Scientist: How does an antibody grip a helical surface where hydrophobic side chains lie among charged groups and exposed backbone? The target is a helix-turn-helix type 11 domain-containing protein from Enterococcus italicus.

Target sequence: MQELTIIEQSVLELIPRGGAVKRSASEIASLVGLERRDIQAVVNRLVKKGVPIVAKRDGRYIERGYYIATTEEERTKGLISLKRQQKDTEERIKLVEHADLKNWENNLKRAVSE

Starting antibody Fv: VH: DVQLQESGPSLVKPSQTLSLTCSVTGDVENIVLQSWIRKFPGNRLEYMGYVLIRGGGYYNPSLKSRISITRDTSKNQYYLDLNSVTTEDTATYYCANILNGYWGQGTLVTVSA VL: DIVLTQSPATLSVTPGNSVSLSCRASQSDIDYFHWYQQKSHESPRLLIKATKKSVSGIPSRFSGSGSGTDFTLSINSVETEDFGMYFCQQLYGLFITFGGGTKLEIK

The predicted pose of the binder on its target:
């Protein structure tokens, strides 16, 4: 296992294994006495160190939060929102990339008058 | 809220093992980095080590292989074992959660013949 | 290996006056920094967590500040119950260390 700092070990301890229970960045921050953005940074470092942390970012607030994927199903499920965001970003890039720089304004239809 | 209480012998002979128990009550599922700290005569504090809920931990290098910190999650208890003690190990021993500053009341352990 | 140096070792003050206690770290990368008060025969009491965050139940006359290597605990208008030992504590990487303490005593 890669060596973890004390803060990384503490945050990792608080992230539930499996998707049945989740903990938000704000809840973890409160428990270790840090700010929410600090927890987001720590989670990013843990992912870079190979910890399979995924997040449920949609649905009711109580259902949101981090968890560690323990099965392929949990890993796939936990990545759905992030993959959707990736796809939406790719689509936006393509749309701007192919936009008509000279004629986009003329190509817009006028709003119907009164 | 977390409450911590140390227990164990107050007198230990040199060369023996000092064994202490920390009993934890309250929000026990929110405990991370459960630690042992000691205060020497003269008010110097020394961090001894910690244990993690899921296994693993850290020991202060100055204590090398003399120290063992373990846990029993079914009892919400954490244990300190310090072997081969000398009179220099005389101190008040605390269990603590140092991230949020919860400390037990401390227990004085005297090492003498 | 981070060394915390507290100064002064002893600080004599008349109640009602304000004081500042200094803690200097040997390195600037500190993940977590706490201030504790410890009175005779009591366990340490957390005063300030994470450099400057207040702790529930601690009088507002206690405040913390600092960054890098220099940290300060300020006590506005010292009261008689404030006399005792004050310790700083840091956490960085794999290490947790305490300062040597400052004794706050009545002048």
């Amino acid at each position: 296992m890669q060596e973890l700092t004390i803060i990384e070990q503490s945050v990792l301890e608080l992230i539930p294994r499996g998707g049945a229970v989740k903990r938000s960045a704000s809840e973890i921050a409160s428990l270790v006495g840090l700010e929410r953005r600090d927890i987001q940074a720590v989670v990013n470092r843990l992912v870079k160190k190979g910890v399979p942390i995924v997040a449920k970012r949609d649905g009711r607030y109580i259902e949101r939060g981090y968890y560690i994927a323990t099965t392929e199903e949990e890993r796939t499920k936990g990545l759905i929102s992030l993959k959707r965001q990736q796809k939406d970003t790719e689509e936006r890039i393509k749309l701007v990339e192919h936009a008509d720089l000279k004629n986009w304004e003329n190509n817009l239809k006028r709003a119907v008058s009164e | 809220d977390v409450q911590l209480q140390e227990s164990g012998p107050s007198l230990v002979k040199p060369s023996q093992t000092l064994s202490l128990t920390c009993s934890v009550t309250g929000d026990v599922e929110n405990i991370v980095l459960q630690s042992w700290i000691r205060k020497f005569p003269g008010n110097r504090l020394e961090y001894m080590g910690y244990v993690l809920i899921r296994g693993g931990g850290y020991y202060n290098p100055s204590l090398k292989s003399r120290i063992s910190i373990t846990r029993d999650t079914s009892k919400n208890q954490y244990y300190l074992d310090l072997n081969s003690v000398t009179t220099e190990d005389t101190a008040t021993y605390y269990c603590a959660n140092i991230l949020n500053g919860y400390w037990g009341q401390g227990t004085l352990v005297t090492v003498s013949a | 290996d981070i060394v915390l140096t507290q100064s002064p070792a002893t600080l004599s003050v008349t109640p009602g006056n304000s004081v500042s206690l200094s803690c200097r770290a040997s390195q600037s990368d500190i993940d977590y920094f706490h201030w504790y008060q410890q009175k005779s025969h009591e366990s340490p009491r957390l005063l300030i967590k994470a450099t400057k965050k207040s702790v529930s139940g601690i009088p507002s006359r206690f405040s913390g500040s600092g960054s890098g290597t220099d940290f300060t605990l300020s006590i506005n208008s010292v009261e008689t119950e404030d006399f005792g030992m004050y310790f700083c504590q840091q956490l960085y990487g794999l290490f947790i260390t305490f300062g040597g303490g400052t004794k706050l005593e009545i002048k």

Colleague: Every structure and binding outcome here is computed rather than measured. H: and L: mark the binder's heavy and light chains, and target residues have no prefix. Numbering runs sequentially along each chain.

Scientist: Take H:R54L+L:G93A+L:L94Y. H:R54 hydrogen-bonds to E13 and lies against R17, L:G93 shares a backbone hydrogen bond with I6, and L:L94 grazes E3, L4, I6 and Q9. Is this candidate a downgrade?

Colleague: Yes, a predicted downgrade, so the starting design remains the current lead. Its modelled placement is too uncertain to read contacts, and no single mutation can be blamed.

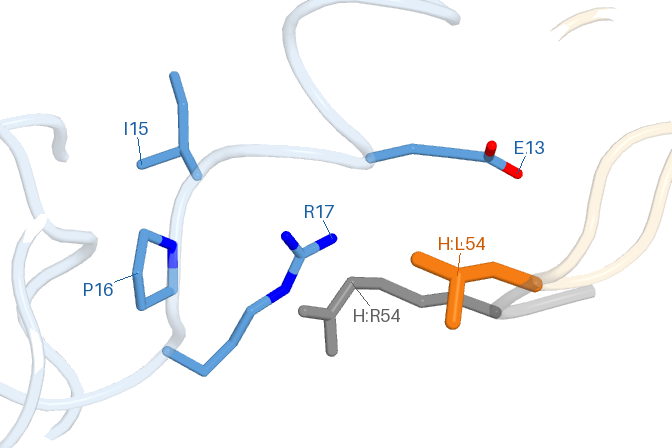
H:R54L near E13, I15, P16 and R17, with the old side chain gray, the new one orange and target residues blue. Here and below, any dashes link polar atoms that lie close in one sampled model; only those that persist from model to model count as bonds in the text.

Scientist: H:N100 hydrogen-bonds to the backbone of L31. Does H:N100K make a weaker binder?

Colleague: A stronger one, the prediction says, and it becomes the current lead. Lysine bonds to the S30 backbone and lies along L31, V32 and G33. Its reach probably outweighs two losses: the L:Y32 bond to V32 and the L:I96 contact with I6.

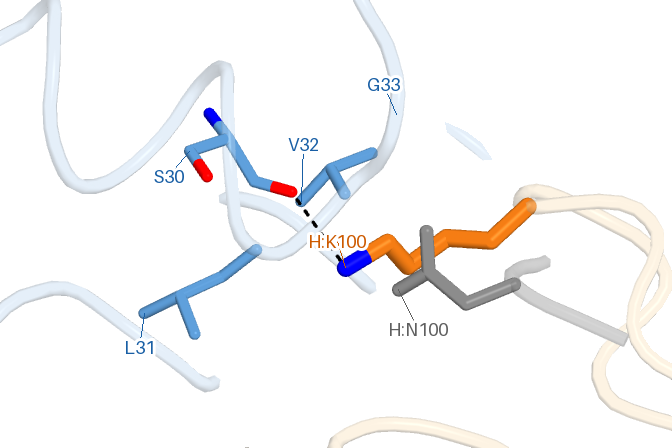
H:N100K beside S30, L31, V32 and G33.

Scientist: H:N30 touches L31, H:L52 meets Q9 and E13, and H:G56 has no lasting contact. What does H:N30R+H:L52F+H:G56S do to affinity?

Colleague: Predicted affinity rises, and all three carry forward. Arginine still touches L31, phenylalanine covers I6, Q9, S10 and E13, and serine hydrogen-bonds to Q9. L:I96 regains I6 and L:Y32 meets G33, while H:Y50 loses its Q9 bond and H:R54 a salt bridge to E13. Broader aromatic coverage of the helix may help, but the contributions cannot be separated.

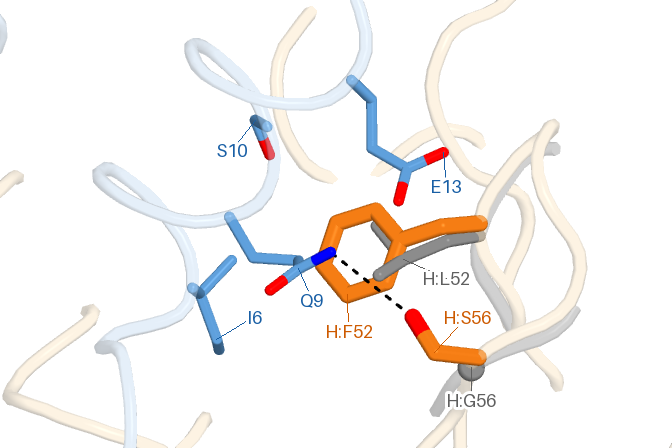
H:L52F+H:G56S with I6, Q9, S10 and E13.

Scientist: H:Y58 only brushes E3. Is H:Y58T a step down?

Colleague: No, essentially a sideways move in the prediction, and it is not kept. Threonine makes no steady contact, and H:V32 slips off E13. The ring apparently contributes little.

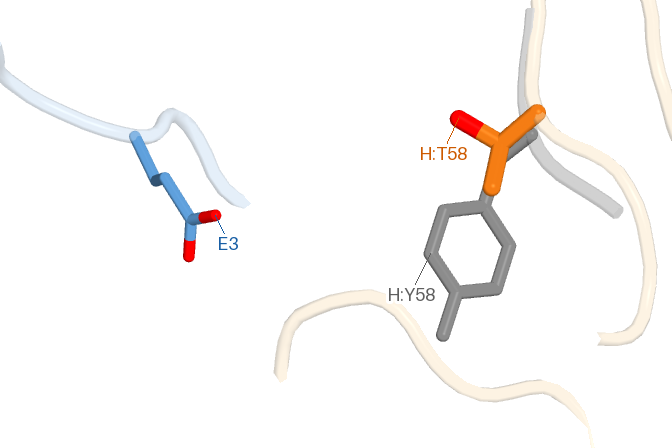
H:Y58T near E3.

Scientist: L:K53 forms a salt bridge with E35, L:L94 rests against E3, and L:I96 against I6. Does L:K53T+L:L94F+L:I96L weaken binding?

Colleague: Yes, modelled binding is weaker, so the current lead stands. Phenylalanine keeps the E3 contact, but the other two positions disengage, and L:Y32 leaves G33. Losing either the charge pair or the hydrophobic fit could explain it.

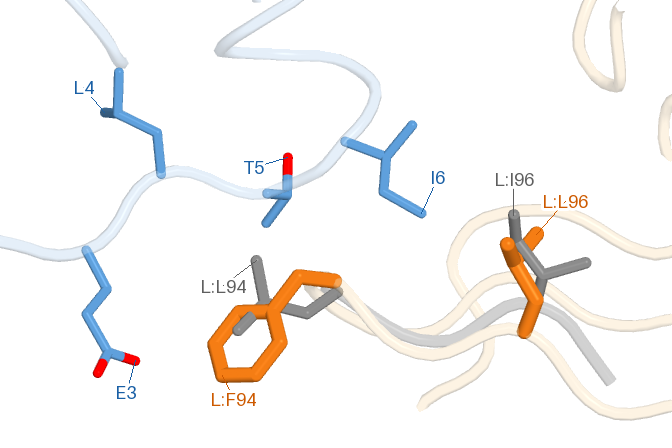
L:L94F+L:I96L alongside E3, L4, T5 and I6.

Scientist: H:Y50 sits against I6. Should H:Y50R count as a downgrade?

Colleague: No, it is predicted to be about level, and tyrosine stays. Arginine also touches I6, perhaps substituting its hydrocarbon stem for the ring, though L:Y32 no longer rests on G33.

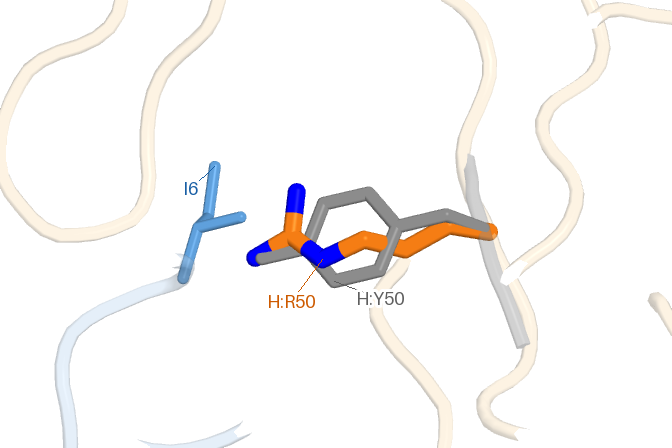
H:Y50R next to I6.

Scientist: L:L94, in the third light-chain binding loop, contacts E3. Is L:L94D a weaker binder?

Colleague: Yes, weaker as computed, and it is dropped. Aspartate bonds to the I6 backbone and H:R54 regains its E13 salt bridge, while L:Y32 loses packing with G33. Placing a negative charge near E3 probably costs more than those bonds return.

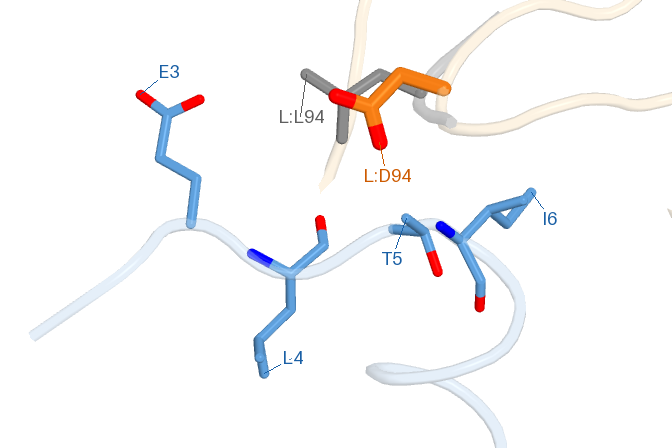
L:L94D with E3, L4, T5 and I6.

Scientist: H:L33 grazes S10, L:Y32 bonds to the G33 backbone and lies against G33 and L34, and L:K53 pairs with E35. How does H:L33H+L:Y32L+L:K53E affect affinity?

Colleague: It reduces predicted affinity, and none is kept. Histidine still grazes S10, leucine loses steady contact, and glutamate faces the like-charged E35. Lost packing and repulsion are both plausible causes, despite H:K100 gaining contact with V32.

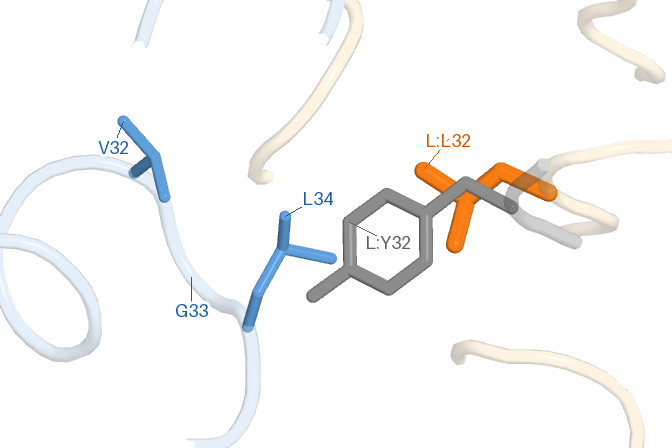
L:Y32L near V32, G33 and L34.

Scientist: H:L33 has just that faint contact with S10. Is H:L33V a downgrade?

Colleague: No, a predicted upgrade, and it joins the current lead. Valine also only skims S10, so the contacts do not explain the gain.

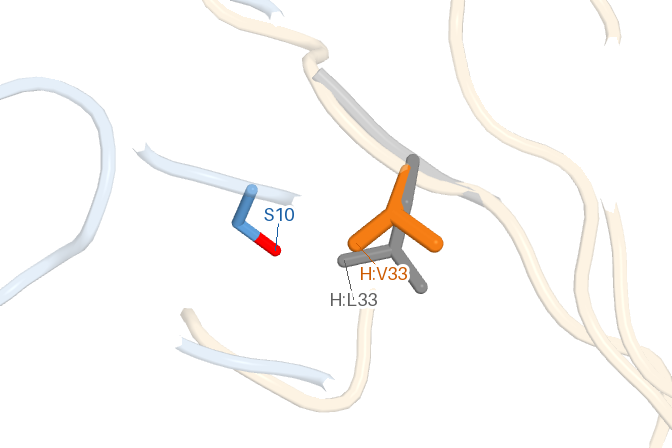
H:L33V beside S10.

Scientist: H:R30 now touches L31 and hydrogen-bonds to both the side chain and backbone of S30. Does H:R30T weaken binding?

Colleague: Expected binding is about equivalent, and arginine stays. Threonine keeps the L31 contact without the S30 bonds, suggesting that those bonds add little.

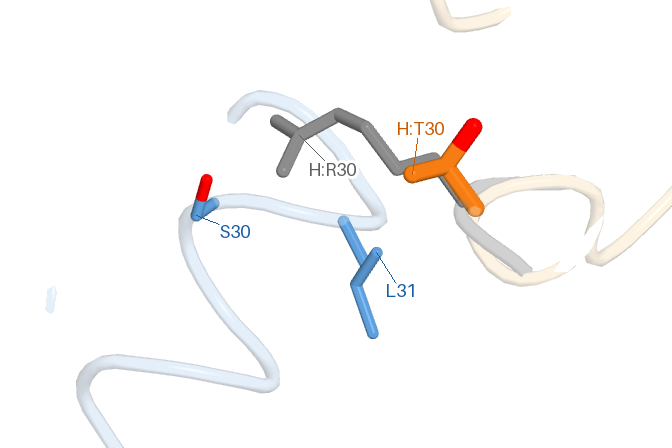
H:R30T with S30 and L31.

Scientist: L:Y32 now rests against I7 and L34. What happens to affinity with L:Y32E?

Colleague: It falls in the prediction, so tyrosine remains. Glutamate hardly reaches either residue, and a carboxylate is probably a poor partner for this hydrophobic patch.

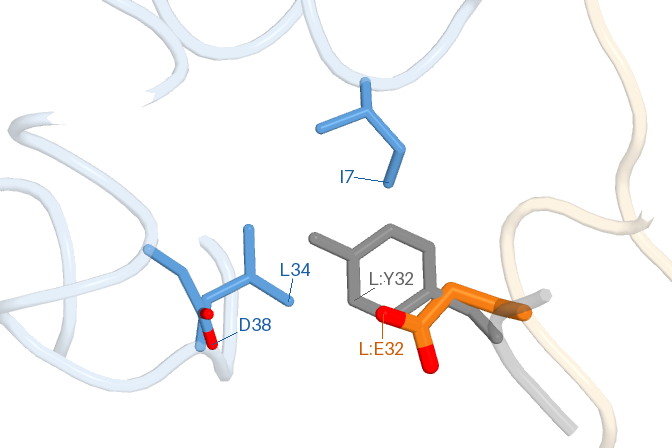
L:Y32E near I7, L34 and D38.

Scientist: L:L94 still lies against E3. Is L:L94R a step backward?

Colleague: No, a predicted step forward, and it becomes the current lead. Arginine keeps that packing, adds a salt bridge to E3 and hydrogen-bonds to the L4 backbone. Its length and positive charge seem to suit this acidic stretch of loop.

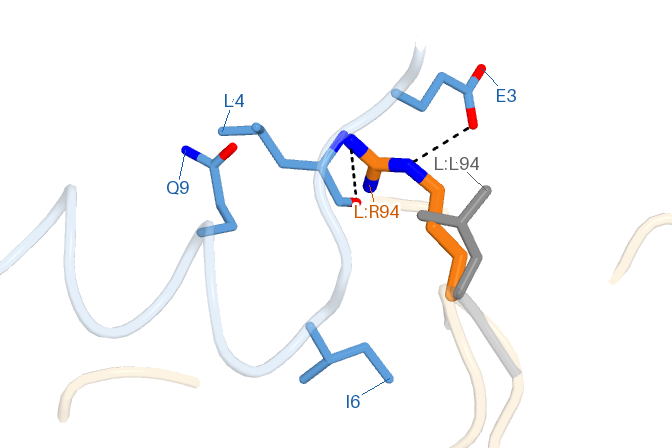
L:L94R with E3, L4, I6 and Q9.

Scientist: With L:R94 engaging E3 and L4 that way, does L:R94N make a weaker binder?

Colleague: Yes, far weaker by prediction, so arginine stays. Asparagine hydrogen-bonds to E3 and the backbones of L4 and I6, and H:R54 regains its E13 salt bridge. However, the E3 salt bridge and packing disappear, and L:I96 leaves I6. Neutral hydrogen bonds apparently cannot make up the difference.

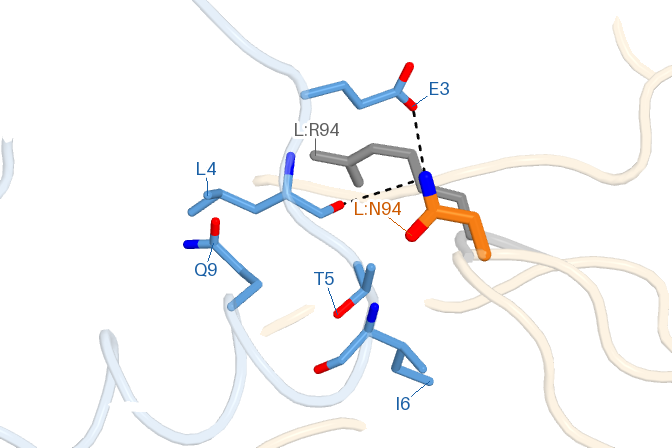
L:R94N among E3, L4, T5, I6 and Q9.

Scientist: H:I31, in the first heavy-chain binding loop, has no consistent target contact. What does H:I31N do to affinity?

Colleague: It lowers computed affinity and is set aside. Asparagine makes no steady contact either, while L:R94 loses its L4 bond. Local contacts offer no explanation, though isoleucine might support the loop's shape.

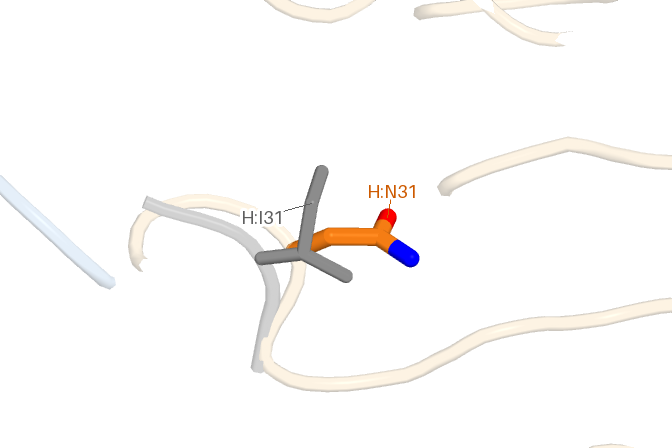
H:I31N, with no target residue close enough to draw.

Scientist: H:Y58 remains at the fringe of E3. Is H:Y58F a downgrade?

Colleague: No, a lateral move as modelled, leaving the current lead unchanged. Phenylalanine has no stable contact, which again suggests that brushing E3 from here matters little.

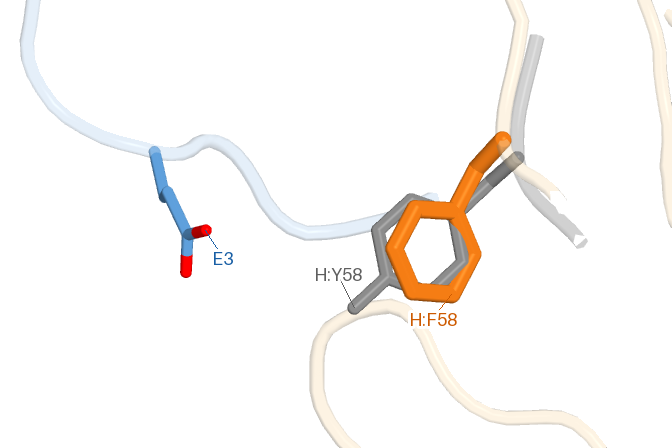
H:Y58F near E3.

Scientist: H:R54 hydrogen-bonds to E13 through its own backbone, bonds to the E13 backbone too, and lies against E13 and the like-charged R17. Does H:R54S weaken binding?

Colleague: Yes, predicted binding weakens, and arginine is retained. Serine still bonds to E13, but loses the bond to its backbone and the packing with both residues. L:R94 also loses its L4 bond. Arginine's reach seems worth any repulsion from R17.

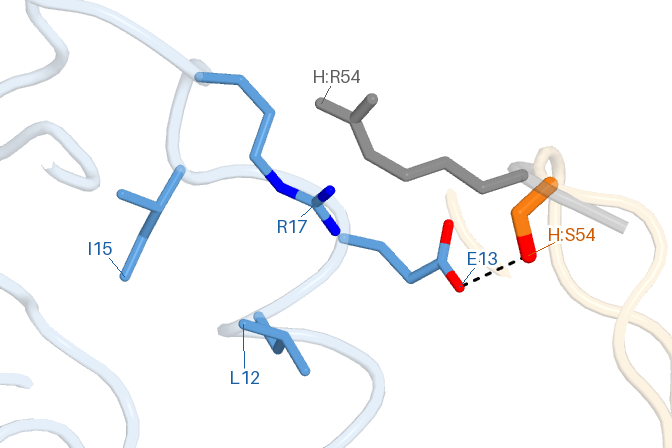
H:R54S with L12, E13, I15 and R17.

Scientist: L:R94 holds E3 by packing and charge, and bonds to L4. How does L:R94G change affinity?

Colleague: It greatly reduces predicted affinity and is not adopted. Glycine makes no lasting contact, supporting the inference that arginine's side chain is an anchor.

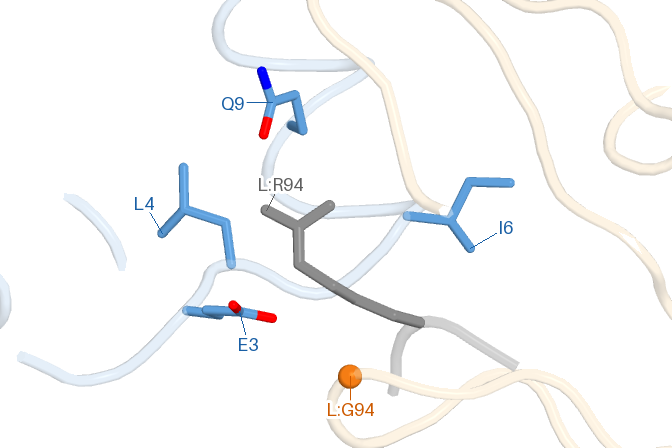
L:R94G near E3, L4, I6 and Q9.

Scientist: L:Y32 covers I7 and L34 and hydrogen-bonds to the G33 backbone. Is L:Y32F a downgrade?

Colleague: No, the prediction is about even, and tyrosine stays. Phenylalanine touches I7, G33 and L34 without the hydrogen bond, so the ring probably matters more than the hydroxyl.

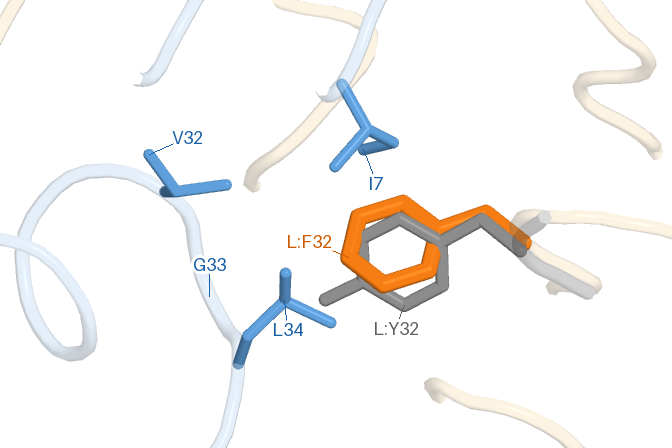
L:Y32F beside I7, V32, G33 and L34.

Scientist: Which candidate is best overall?

Colleague: The one carrying H:N30R+H:L33V+H:L52F+H:G56S+H:N100K+L:L94R. It is predicted to be far better than the start, with moderate confidence in its interface.

Its sequence is: VH: DVQLQESGPSLVKPSQTLSLTCSVTGDVERIVVQSWIRKFPGNRLEYMGYVFIRGSGYYNPSLKSRISITRDTSKNQYYLDLNSVTTEDTATYYCANILKGYWGQGTLVTVSA VL: DIVLTQSPATLSVTPGNSVSLSCRASQSDIDYFHWYQQKSHESPRLLIKATKKSVSGIPSRFSGSGSGTDFTLSINSVETEDFGMYFCQQLYGRFITFGGGTKLEIK

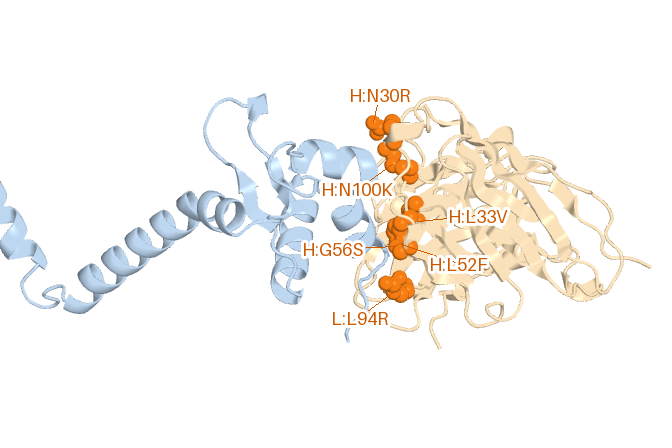
The whole final complex, with the target pale blue, the binder pale orange and side chains that differ from the start as orange spheres.

Scientist: What does this target want from a binder?

Colleague: The predictions favor hydrophobic coverage flanked by long, positive side chains. H:Y50, H:F52, L:L91 and L:I96 surround I6, whose backbone bonds to L:G93. H:V32 covers S10, E13 and L14, H:L99 meets V32, and an aromatic ring at L:32 suits I7 and L34. Around them, the preferences are arginine at L:94 for E3, arginine at H:54 for E13, and lysine at H:100 for the S30 backbone. H:F52 and the pairing of L:K53 with E35 also look useful, though their evidence comes only from combined mutations.

H:30, H:50 and H:58 tolerate the replacements tried. Valine at H:33 and isoleucine at H:31 are favored despite little or no target contact. The predictions argue against acidic residues at L:32 or L:94, probably at L:53 too, and against shortening the arginines at L:94 and H:54, even when the replacement offers new hydrogen bonds.